# Design review: a minibinder against an ATP-binding protein from Actinomycetota

Target sequence: MTHSHIAFSRSITVQPDTSQLYEVRRFVESVAADATLDSERTFDLMVAVSEACANAVEHSGSPGLPVKVKAACRGGRLVIQICDYGGFRLPSTANGFQRDHRGLGLPLMVALMDEVRIAKLSGGGTKVTLSVKLPAPALC

Starting binder: EEEYIIIRKEPFLSLLKKLVEIAKEEKDEEKVIDKLEKIIKKPYKDNPNIFKIMASIMDFFISLIKNQ

Folding the sequences together gives this model.
Amino acid sequence: MTHSHIAFSRSITVQPDTSQLYEVRRFVESVAADATLDSERTFDLMVAVSEACANAVEHSGSPGLPVKVKAACRGGRLVIQICDYGGFRLPSTANGFQRDHRGLGLPLMVALMDEVRIAKLSGGGTKVTLSVKLPAPALC
Amino acid sequence: EEEYIIIRKEPFLSLLKKLVEIAKEEKDEEKVIDKLEKIIKKPYKDNPNIFKIMASIMDFFISLIKNQ
């Protein structure tokens, strides 16, 4: 049996409100620990996920539409996907964004993660994908 | 599902370093914005949605730098 990283895929579904952010944070802390992500990168991941979830809550103007958080660990990366099913929303142009800097964590996510992807879901909604590289396995 | 934008840390950090140097050197905000638009236009000119997003991100960081 090799001592390579354990491959896994897990998800949690939460209602789009701030009381649920604690459960998302616990979920992400657990998957980061299982992926052996160090504490500094785990903190960065928690910050980025919190921003993505805050955006998902804001985008879910429709009542009762849940936010899905998926985590996958494989190939030396930990990947977190945050899906909302409201409407697809992107940061406005610089002029619109300059009037209100709050509520957009995209710059922060980009600064903290190794890769950020944004996709439009076919049924409407937004998927934000946050990736961090894992350290090389010490045993290999 | 339609992938809209991919932003990788290393190219972003390289661009951010240029932004900081330009913002420290140039006091005229319009000239700073003009220089930065030229820098991000080259790698993203063929995707106007990515260009808008990158411009918005850079504008956010310029605002932080100028306000301390």

All structures and binding effects described here were computed, not measured.

## Round 1: Ile5→Val and Lys9→Gln

Together, binder substitutions Ile5→Val and Lys9→Gln ranked better than the starting design, and the variant became the reference. The start had no reliably modelled binding mode. Now the binder's strand paired with a target strand, Val5 making side-chain contact and a backbone hydrogen bond with target Ile118. Binder Gln9 hydrogen-bonded to the backbone of target Ala111 and Met113, while its own backbone paired with target Asp114. A neutral amide suits exposed backbone groups, but neither substitution was tested alone.

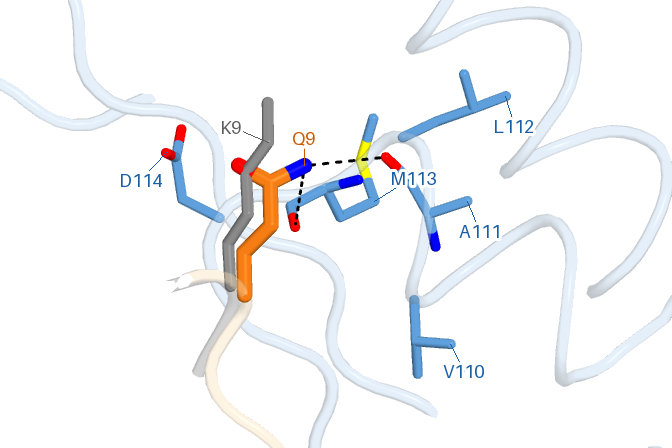
Binder Lys9→Gln near target Ala111, Met113 and Asp114, with the old side chain gray, the new one orange and target residues blue. Only one of the repeated predictions is pictured each time, with dashes for its possible hydrogen bonds; only those that persist from model to model count as bonds in the text.

## Round 2: Ile7→Thr and Ile53→Phe

Combining Ile7→Thr with Ile53→Phe was predicted to weaken binding greatly, and both were dropped. In the reference, binder Ile7 rested against target Val110 and shared a backbone hydrogen bond with Val116, while binder Ile53 met target Leu90 and Leu106. The variant could not be placed reliably. Either added polarity or added bulk could have disturbed this hydrophobic patch.

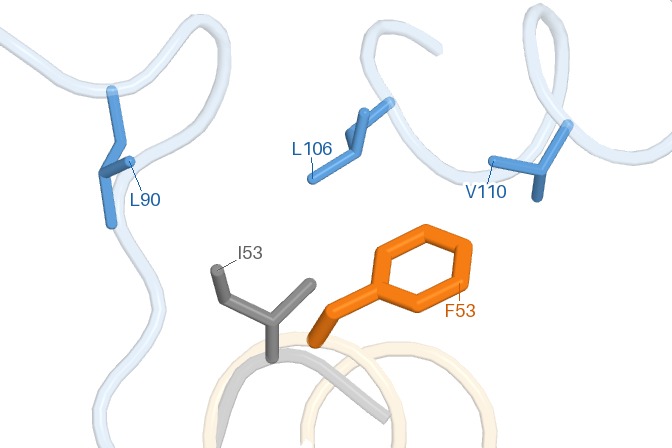
Binder Ile53→Phe, overlaid on the reference pose, with target Leu90, Leu106 and Val110.

## Round 3: Ile7→Trp

Ile7→Trp ranked far worse and was not kept. No credible complex remained to show the former contacts with target Val110 and Val116. Tryptophan is largely nonpolar, so hydrophobicity alone seemed insufficient here. The site probably favored isoleucine's compact shape and its preference for strands.

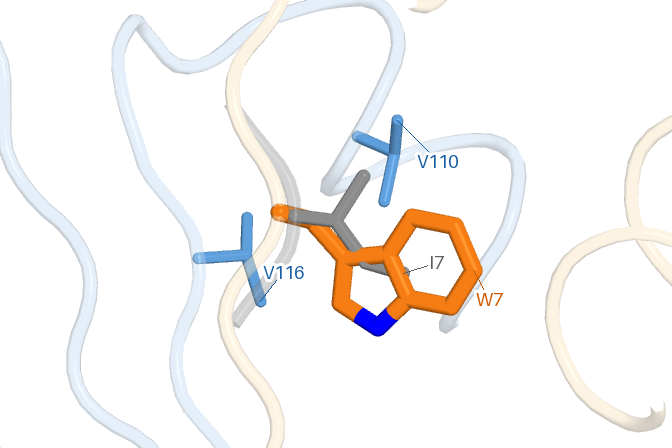
Binder Ile7→Trp with target Val110 and Val116.

## Round 4: Ile57→Met

Computed binding went up with Ile57→Met, which was carried forward. Both side chains reached from the binder's third helix to target Leu106 and Pro107. The new contacts appeared on the binder's strand, where Tyr4 now met target Ile118 and Ile7 met target Leu106. Flexible, unbranched methionine may have let helix and strand settle more closely onto the target.

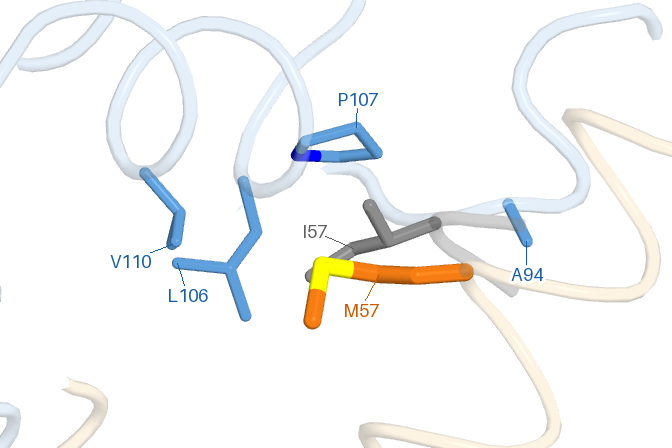
Binder Ile57→Met with target Ala94, Leu106, Pro107 and Val110.

## Round 5: Ile7→Thr

On its own, Ile7→Thr underperformed badly in silico, leaving the reference unchanged. Binder Ile7 had lain against target Leu106 and Val110, whereas the variant had no dependable binding mode. Threonine retains the branched shape but is smaller and carries a hydroxyl, which is probably costly to bury there. This substitution could therefore have sufficed for the loss in round 2.

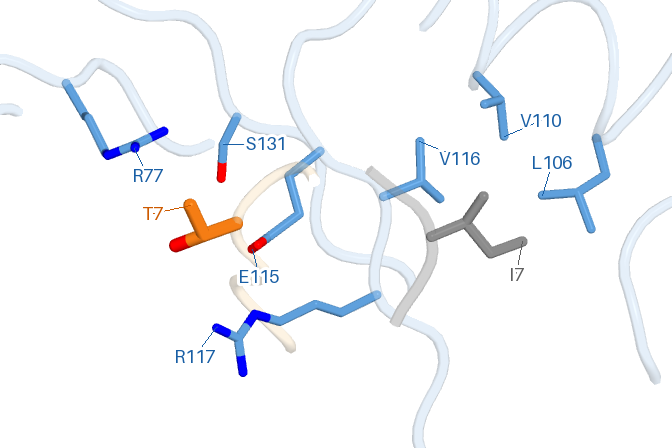
Binder Ile7→Thr, overlaid on the reference pose, near target Leu106, Val110 and Val116.

## Round 6: Phe60→Met and Leu64→Glu

The pair Phe60→Met and Leu64→Glu was computed to be unfavorable and was discarded. Binder Phe60 had spanned target Ala94, Leu104 and Pro107, of which methionine retained only Pro107. Binder Phe12 also lost target Ala111. Position 64 made no persistent target contact in either form. Losing the broad aromatic surface was a plausible cause, although an indirect effect of the glutamate could not be excluded.

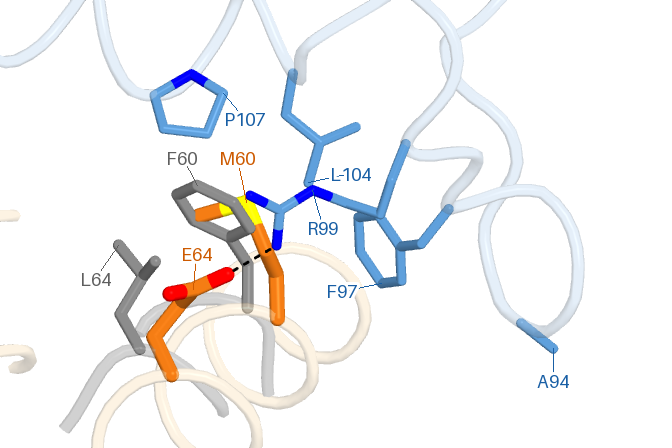
Binder Phe60→Met and Leu64→Glu with target Ala94, Phe97, Arg99, Leu104 and Pro107.

## Round 7: Asp59→Lys

Asp59→Lys was predicted to strengthen binding and entered the reference. Neither residue, on the binder's third helix, held a lasting contact with the target, so the contacts did not explain the gain. Lysine's greater helix propensity or a longer-range effect of the charge reversal may have contributed.

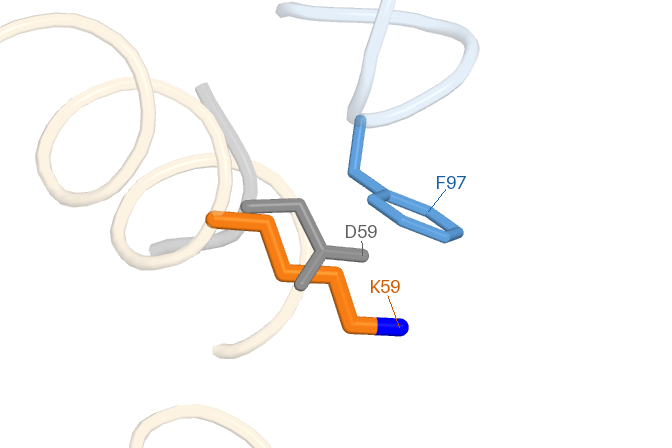
Binder Asp59→Lys with target Phe97.

## Round 8: Glu3→Phe

With Glu3→Phe the design ranked worse, so glutamate stayed. Binder Glu3 had only grazed target Arg117, Ile118 and Ala119. Phenylalanine engaged target Phe88, Leu90 and Ile118 and formed a backbone hydrogen bond with Lys120. However, binder Glu2 lost its backbone bond to that lysine, and binder Glu1 lost its hydrogen bond to target Ser122 and its salt bridge to Lys127. The ring apparently gained its place by displacing the start of the strand.

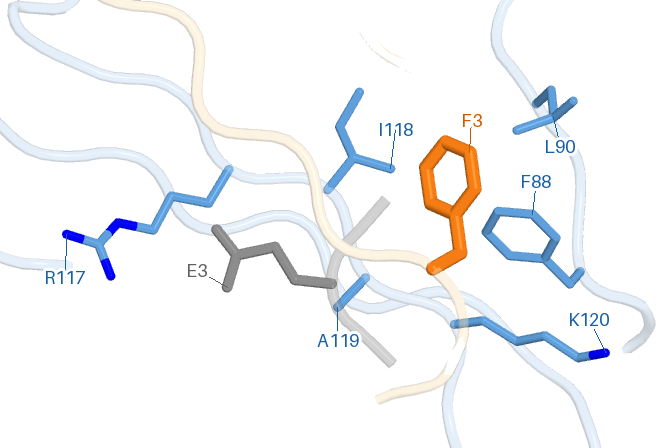
Binder Glu3→Phe with target Phe88, Leu90, Arg117, Ile118 and Lys120.

## Round 9: Glu1→Arg and Ile53→Val

Glu1→Arg with Ile53→Val left computed binding essentially unchanged, and the reference stood. Binder Glu1 had touched target Leu121, hydrogen-bonded to Ser122 and formed a salt bridge with Lys127. Arginine instead put a positive charge against that lysine. Binder Ile53 had contacted target Leu90, while valine only brushed Leu90 and Leu106. Either the terminal contacts mattered little or the substitutions offset each other.

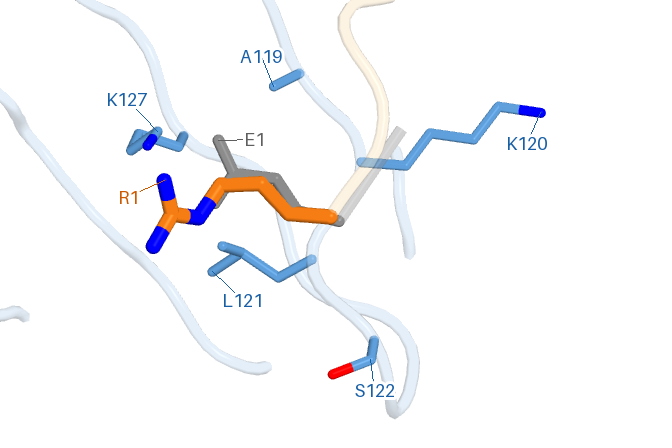
Binder Glu1→Arg near target Leu121, Ser122 and Lys127.

## Round 10: Tyr4→Asp and Ile6→Thr

Tyr4→Asp and Ile6→Thr together sent computed binding sharply down and were rejected. Binder Tyr4 had covered target Phe88, Leu90, Ile118 and Lys120, with a backbone bond to Ile118. Aspartate touched only target Ala119. At binder position 6, threonine kept target Glu115 but lost Arg117. Binder Glu1 also lost its hold, though Phe12 gained target Pro107. Stripping nonpolar surface from the strand probably loosened its pairing, with each substitution's share unresolved.

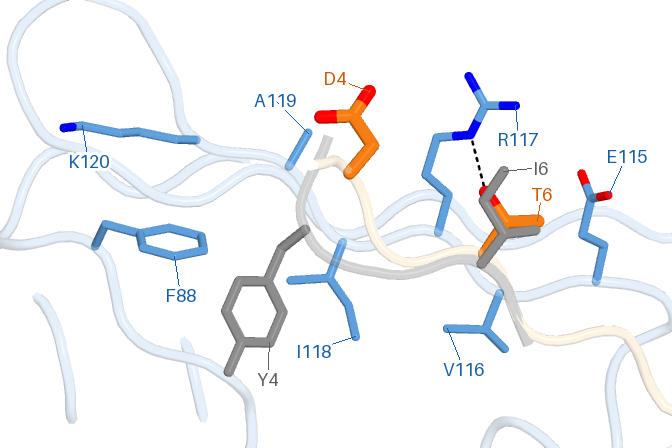
Binder Tyr4→Asp and Ile6→Thr with target Phe88 and the stretch from Glu115 to Lys120.

## Round 11: Arg8→Lys and Ser56→Gly

The variant carrying Arg8→Lys and Ser56→Gly outperformed the reference in silico and replaced it. Binder Arg8 had formed a salt bridge with target Glu115 but sat near the like-charged Arg117. Lysine still touched Glu115, without the bridge or the close repulsion. Binder Ser56 had skimmed target Thr93 and Ala94, and glycine extended this light contact to Asn95 and Gly96. Binder Phe12 gained target Pro107, and binder Phe60 gained target Thr93. Reduced repulsion, a closer approach to the target loop, or both could explain the result.

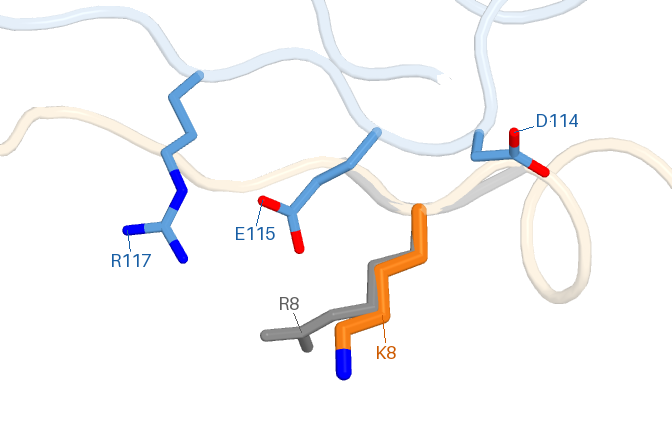
Binder Arg8→Lys with target Asp114, Glu115 and Arg117.

## Round 12: Ile53→Val and Phe61→Leu

Ile53→Val plus Phe61→Leu was computed to be favorable, and both joined the reference. Binder Ile53 had rested on target Leu90 and Ala94, whereas valine made only glancing contact with these and Leu106. Binder Leu61 met target Pro107 just as phenylalanine had. The contacts offered no clear reason for the gain, though smaller side chains may have eased the fit of the third helix.

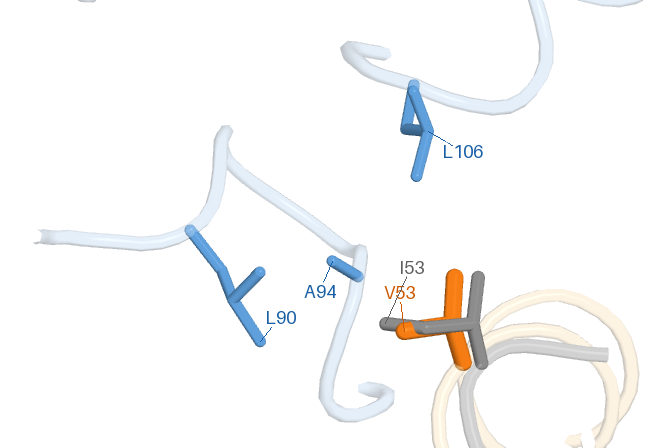
Binder Ile53→Val with target Leu90, Ala94 and Leu106.

## Round 13: Glu3→Phe and Ile33→Val

Pairing Glu3→Phe with Ile33→Val gave a design that ranked far worse and was set aside. By now binder Glu3 formed a salt bridge with target Arg117, and phenylalanine kept the contact without the charge pairing. Hydrogen bonds from binder Glu1 to target Ser122 and from binder Gln9 to target Met113 disappeared, although binder Tyr4 gained target Ile118. Position 33, in the binder's second helix, had no stable target contact, so any effect there was presumably indirect.

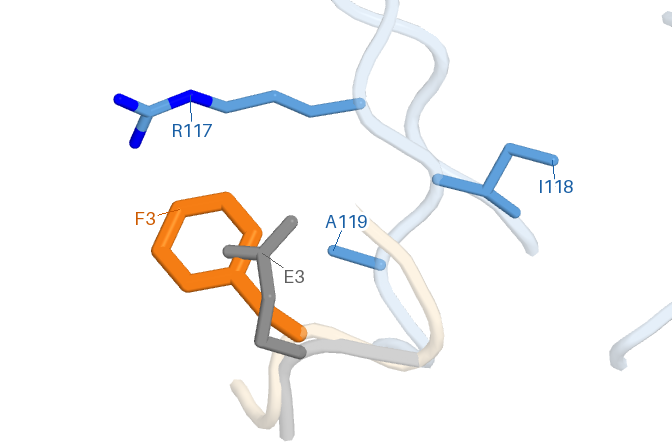
Binder Glu3→Phe with target Arg117, Ile118 and Ala119.

## Round 14: Lys8→Met and Gln9→Ser

Lys8→Met with Gln9→Ser was predicted to weaken binding severely, and neither was retained. Binder Lys8 had lain against target Glu115, while binder Gln9 hydrogen-bonded to target Ala111, Met113 and Asp114. The variant yielded no trustworthy complex. Serine is probably too short to replace glutamine's side-chain bonds, but removing a positive charge beside target Glu115 may also have mattered.

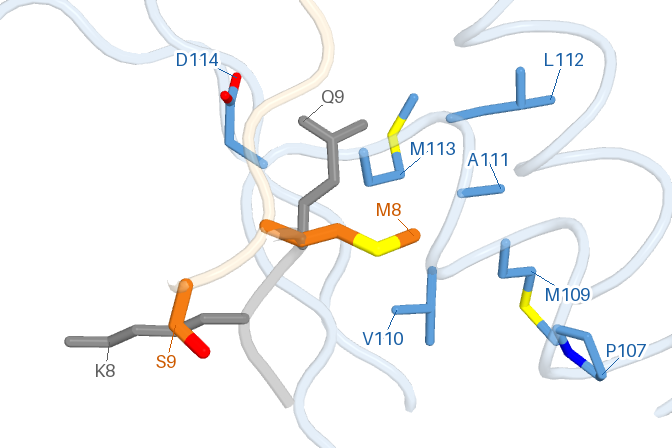
Binder Gln9→Ser and Lys8→Met, overlaid on the reference pose, near target Ala111, Met113 and Asp114.

## Round 15: Glu10→Lys

Glu10→Lys ranked about level with the reference and was not adopted. Neither side chain engaged the target consistently from this spot in the binder's first helix. Elsewhere, binder Gly56 lost a backbone hydrogen bond with target Gly96, and binder Phe60 lost target Gln98. The unchanged outcome suggested that these loop contacts contributed little.

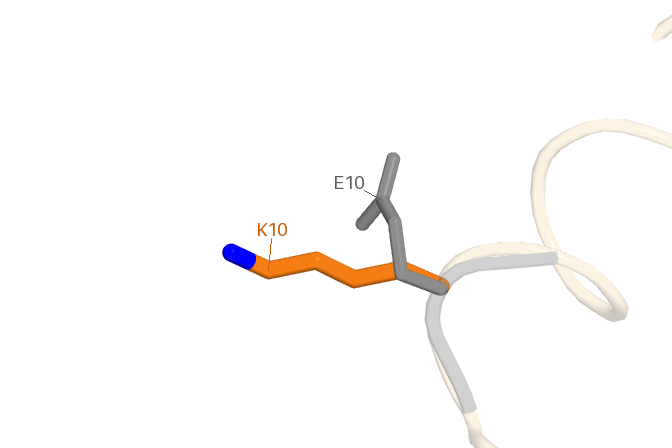
Binder Glu10→Lys, with no target residue near enough to be drawn.

## Round 16: Glu3→Phe and Leu15→Ile

When Glu3→Phe was combined with Leu15→Ile, computed binding went down steeply, and the reference was kept. Phenylalanine again lay against target Arg117 without a salt bridge. Binder position 15 had no sustained target contact before or after. A β-branched residue there may have strained the first helix, which the contacts could not establish.

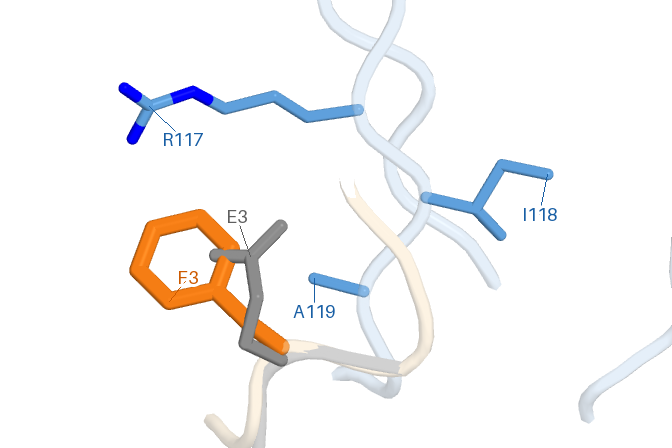
Binder Glu3→Phe beside target Arg117, Ile118 and Ala119.

## Round 17: Glu1→Val and Ile6→Trp

Glu1→Val together with Ile6→Trp underperformed in silico and was dropped. Binder Val1 kept the backbone hydrogen bond to target Ser122 but lost the Leu121 contact and the Lys127 salt bridge. Binder Trp6 lay across target Glu115 and Arg117, as isoleucine had, and added a hydrogen bond to Glu115. Since losing the Glu1 salt bridge had brought no net penalty in round 9, tryptophan's bulk was a plausible but unproven cause.

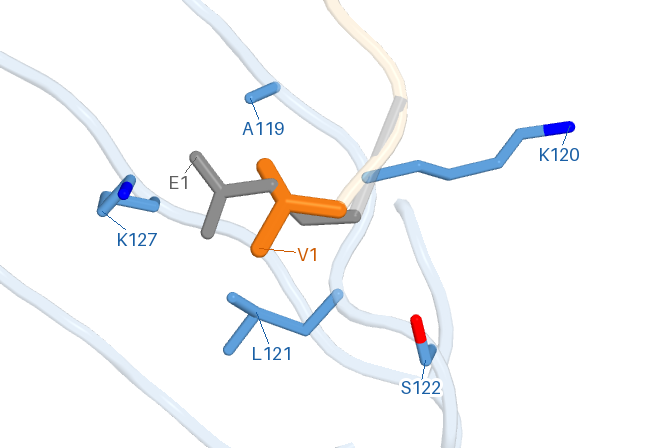
Binder Glu1→Val near target Leu121, Ser122 and Lys127.

## Round 18: Glu3→Phe

Tested alone on the current reference, Glu3→Phe was computed to be unfavorable and was not kept. The salt bridge to target Arg117 disappeared, and the ring scarcely reached target Ile118 and Ala119. Because phenylalanine had also lost in round 8, before that bridge appeared, glutamate may additionally have helped keep the strand aligned. The larger losses in rounds 13 and 16 suggested that Ile33→Val and Leu15→Ile had added costs of their own.

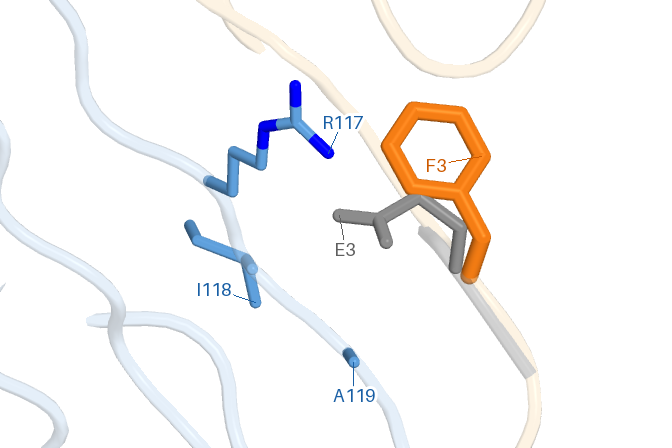
Binder Glu3→Phe alongside target Arg117, Ile118 and Ala119.

## Round 19: Ile6→Lys and Ser63→Phe

Ile6→Lys with Ser63→Phe ranked far worse, and the reference remained. Binder Ile6 had spanned target Glu115 and Arg117, while binder Ser63 had no regular target contact. The variant found no convincing placement. Lysine may have been repelled by target Arg117 or supported the strand less well, but its effect could not be separated from that of the new phenylalanine.

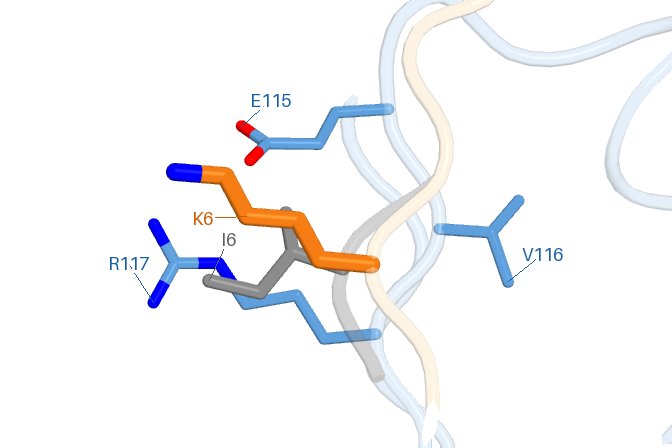
Binder Ile6→Lys with target Glu115, Val116 and Arg117.

## The final design

The best design was the reference established in round 12. It carried Ile5→Val, Arg8→Lys, Lys9→Gln, Ile53→Val, Ser56→Gly, Ile57→Met, Asp59→Lys and Phe61→Leu. It ranked far better than the start, and its interface was predicted with confidence.

Final binder: EEEYVIIKQEPFLSLLKKLVEIAKEEKDEEKVIDKLEKIIKKPYKDNPNIFKVMAGMMKFLISLIKNQ

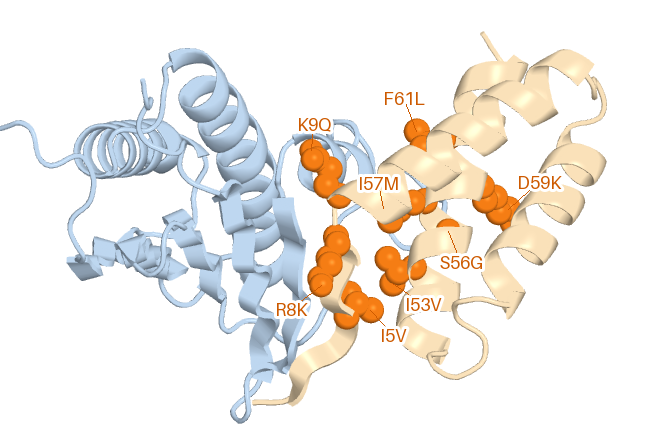
The whole final complex, with the target pale blue, the binder pale orange and side chains that differ from the start shown as orange spheres.

## What this target wants from a binder

The predictions favored a binder strand paired along the target backbone, with Glu2 bonded to target Lys120, Tyr4 and Val5 to target Ile118, and Ile7 to target Val116. The clearest side-chain preferences were isoleucine at binder position 7, against target Val110, and glutamate over phenylalanine at position 3, beside target Arg117. Paired substitutions gave less direct support for binder Tyr4 over target Phe88 and Leu90, binder Ile6 across target Glu115 and Arg117, and binder Gln9 reaching the backbone of target Ala111 and Met113.

They also favored nonpolar cover for the target helix from Leu106 to Ala111, supplied by binder Phe12, Met57 and Leu61, with methionine preferred to isoleucine at position 57. Binder Gly56 and Phe60 offered a minimal residue and a broad ring to the neighboring target loop. Lysine was preferred to aspartate at binder position 59 for unclear reasons, while positions 1 and 10 appeared more tolerant of charge reversal.

The predictions argued against a polar or oversized side chain at binder position 7 and against phenylalanine at position 3, even when it added contacts. With less certainty, they also discouraged polar replacements at positions 4 and 6, shortening Gln9 and removing the ring of Phe60.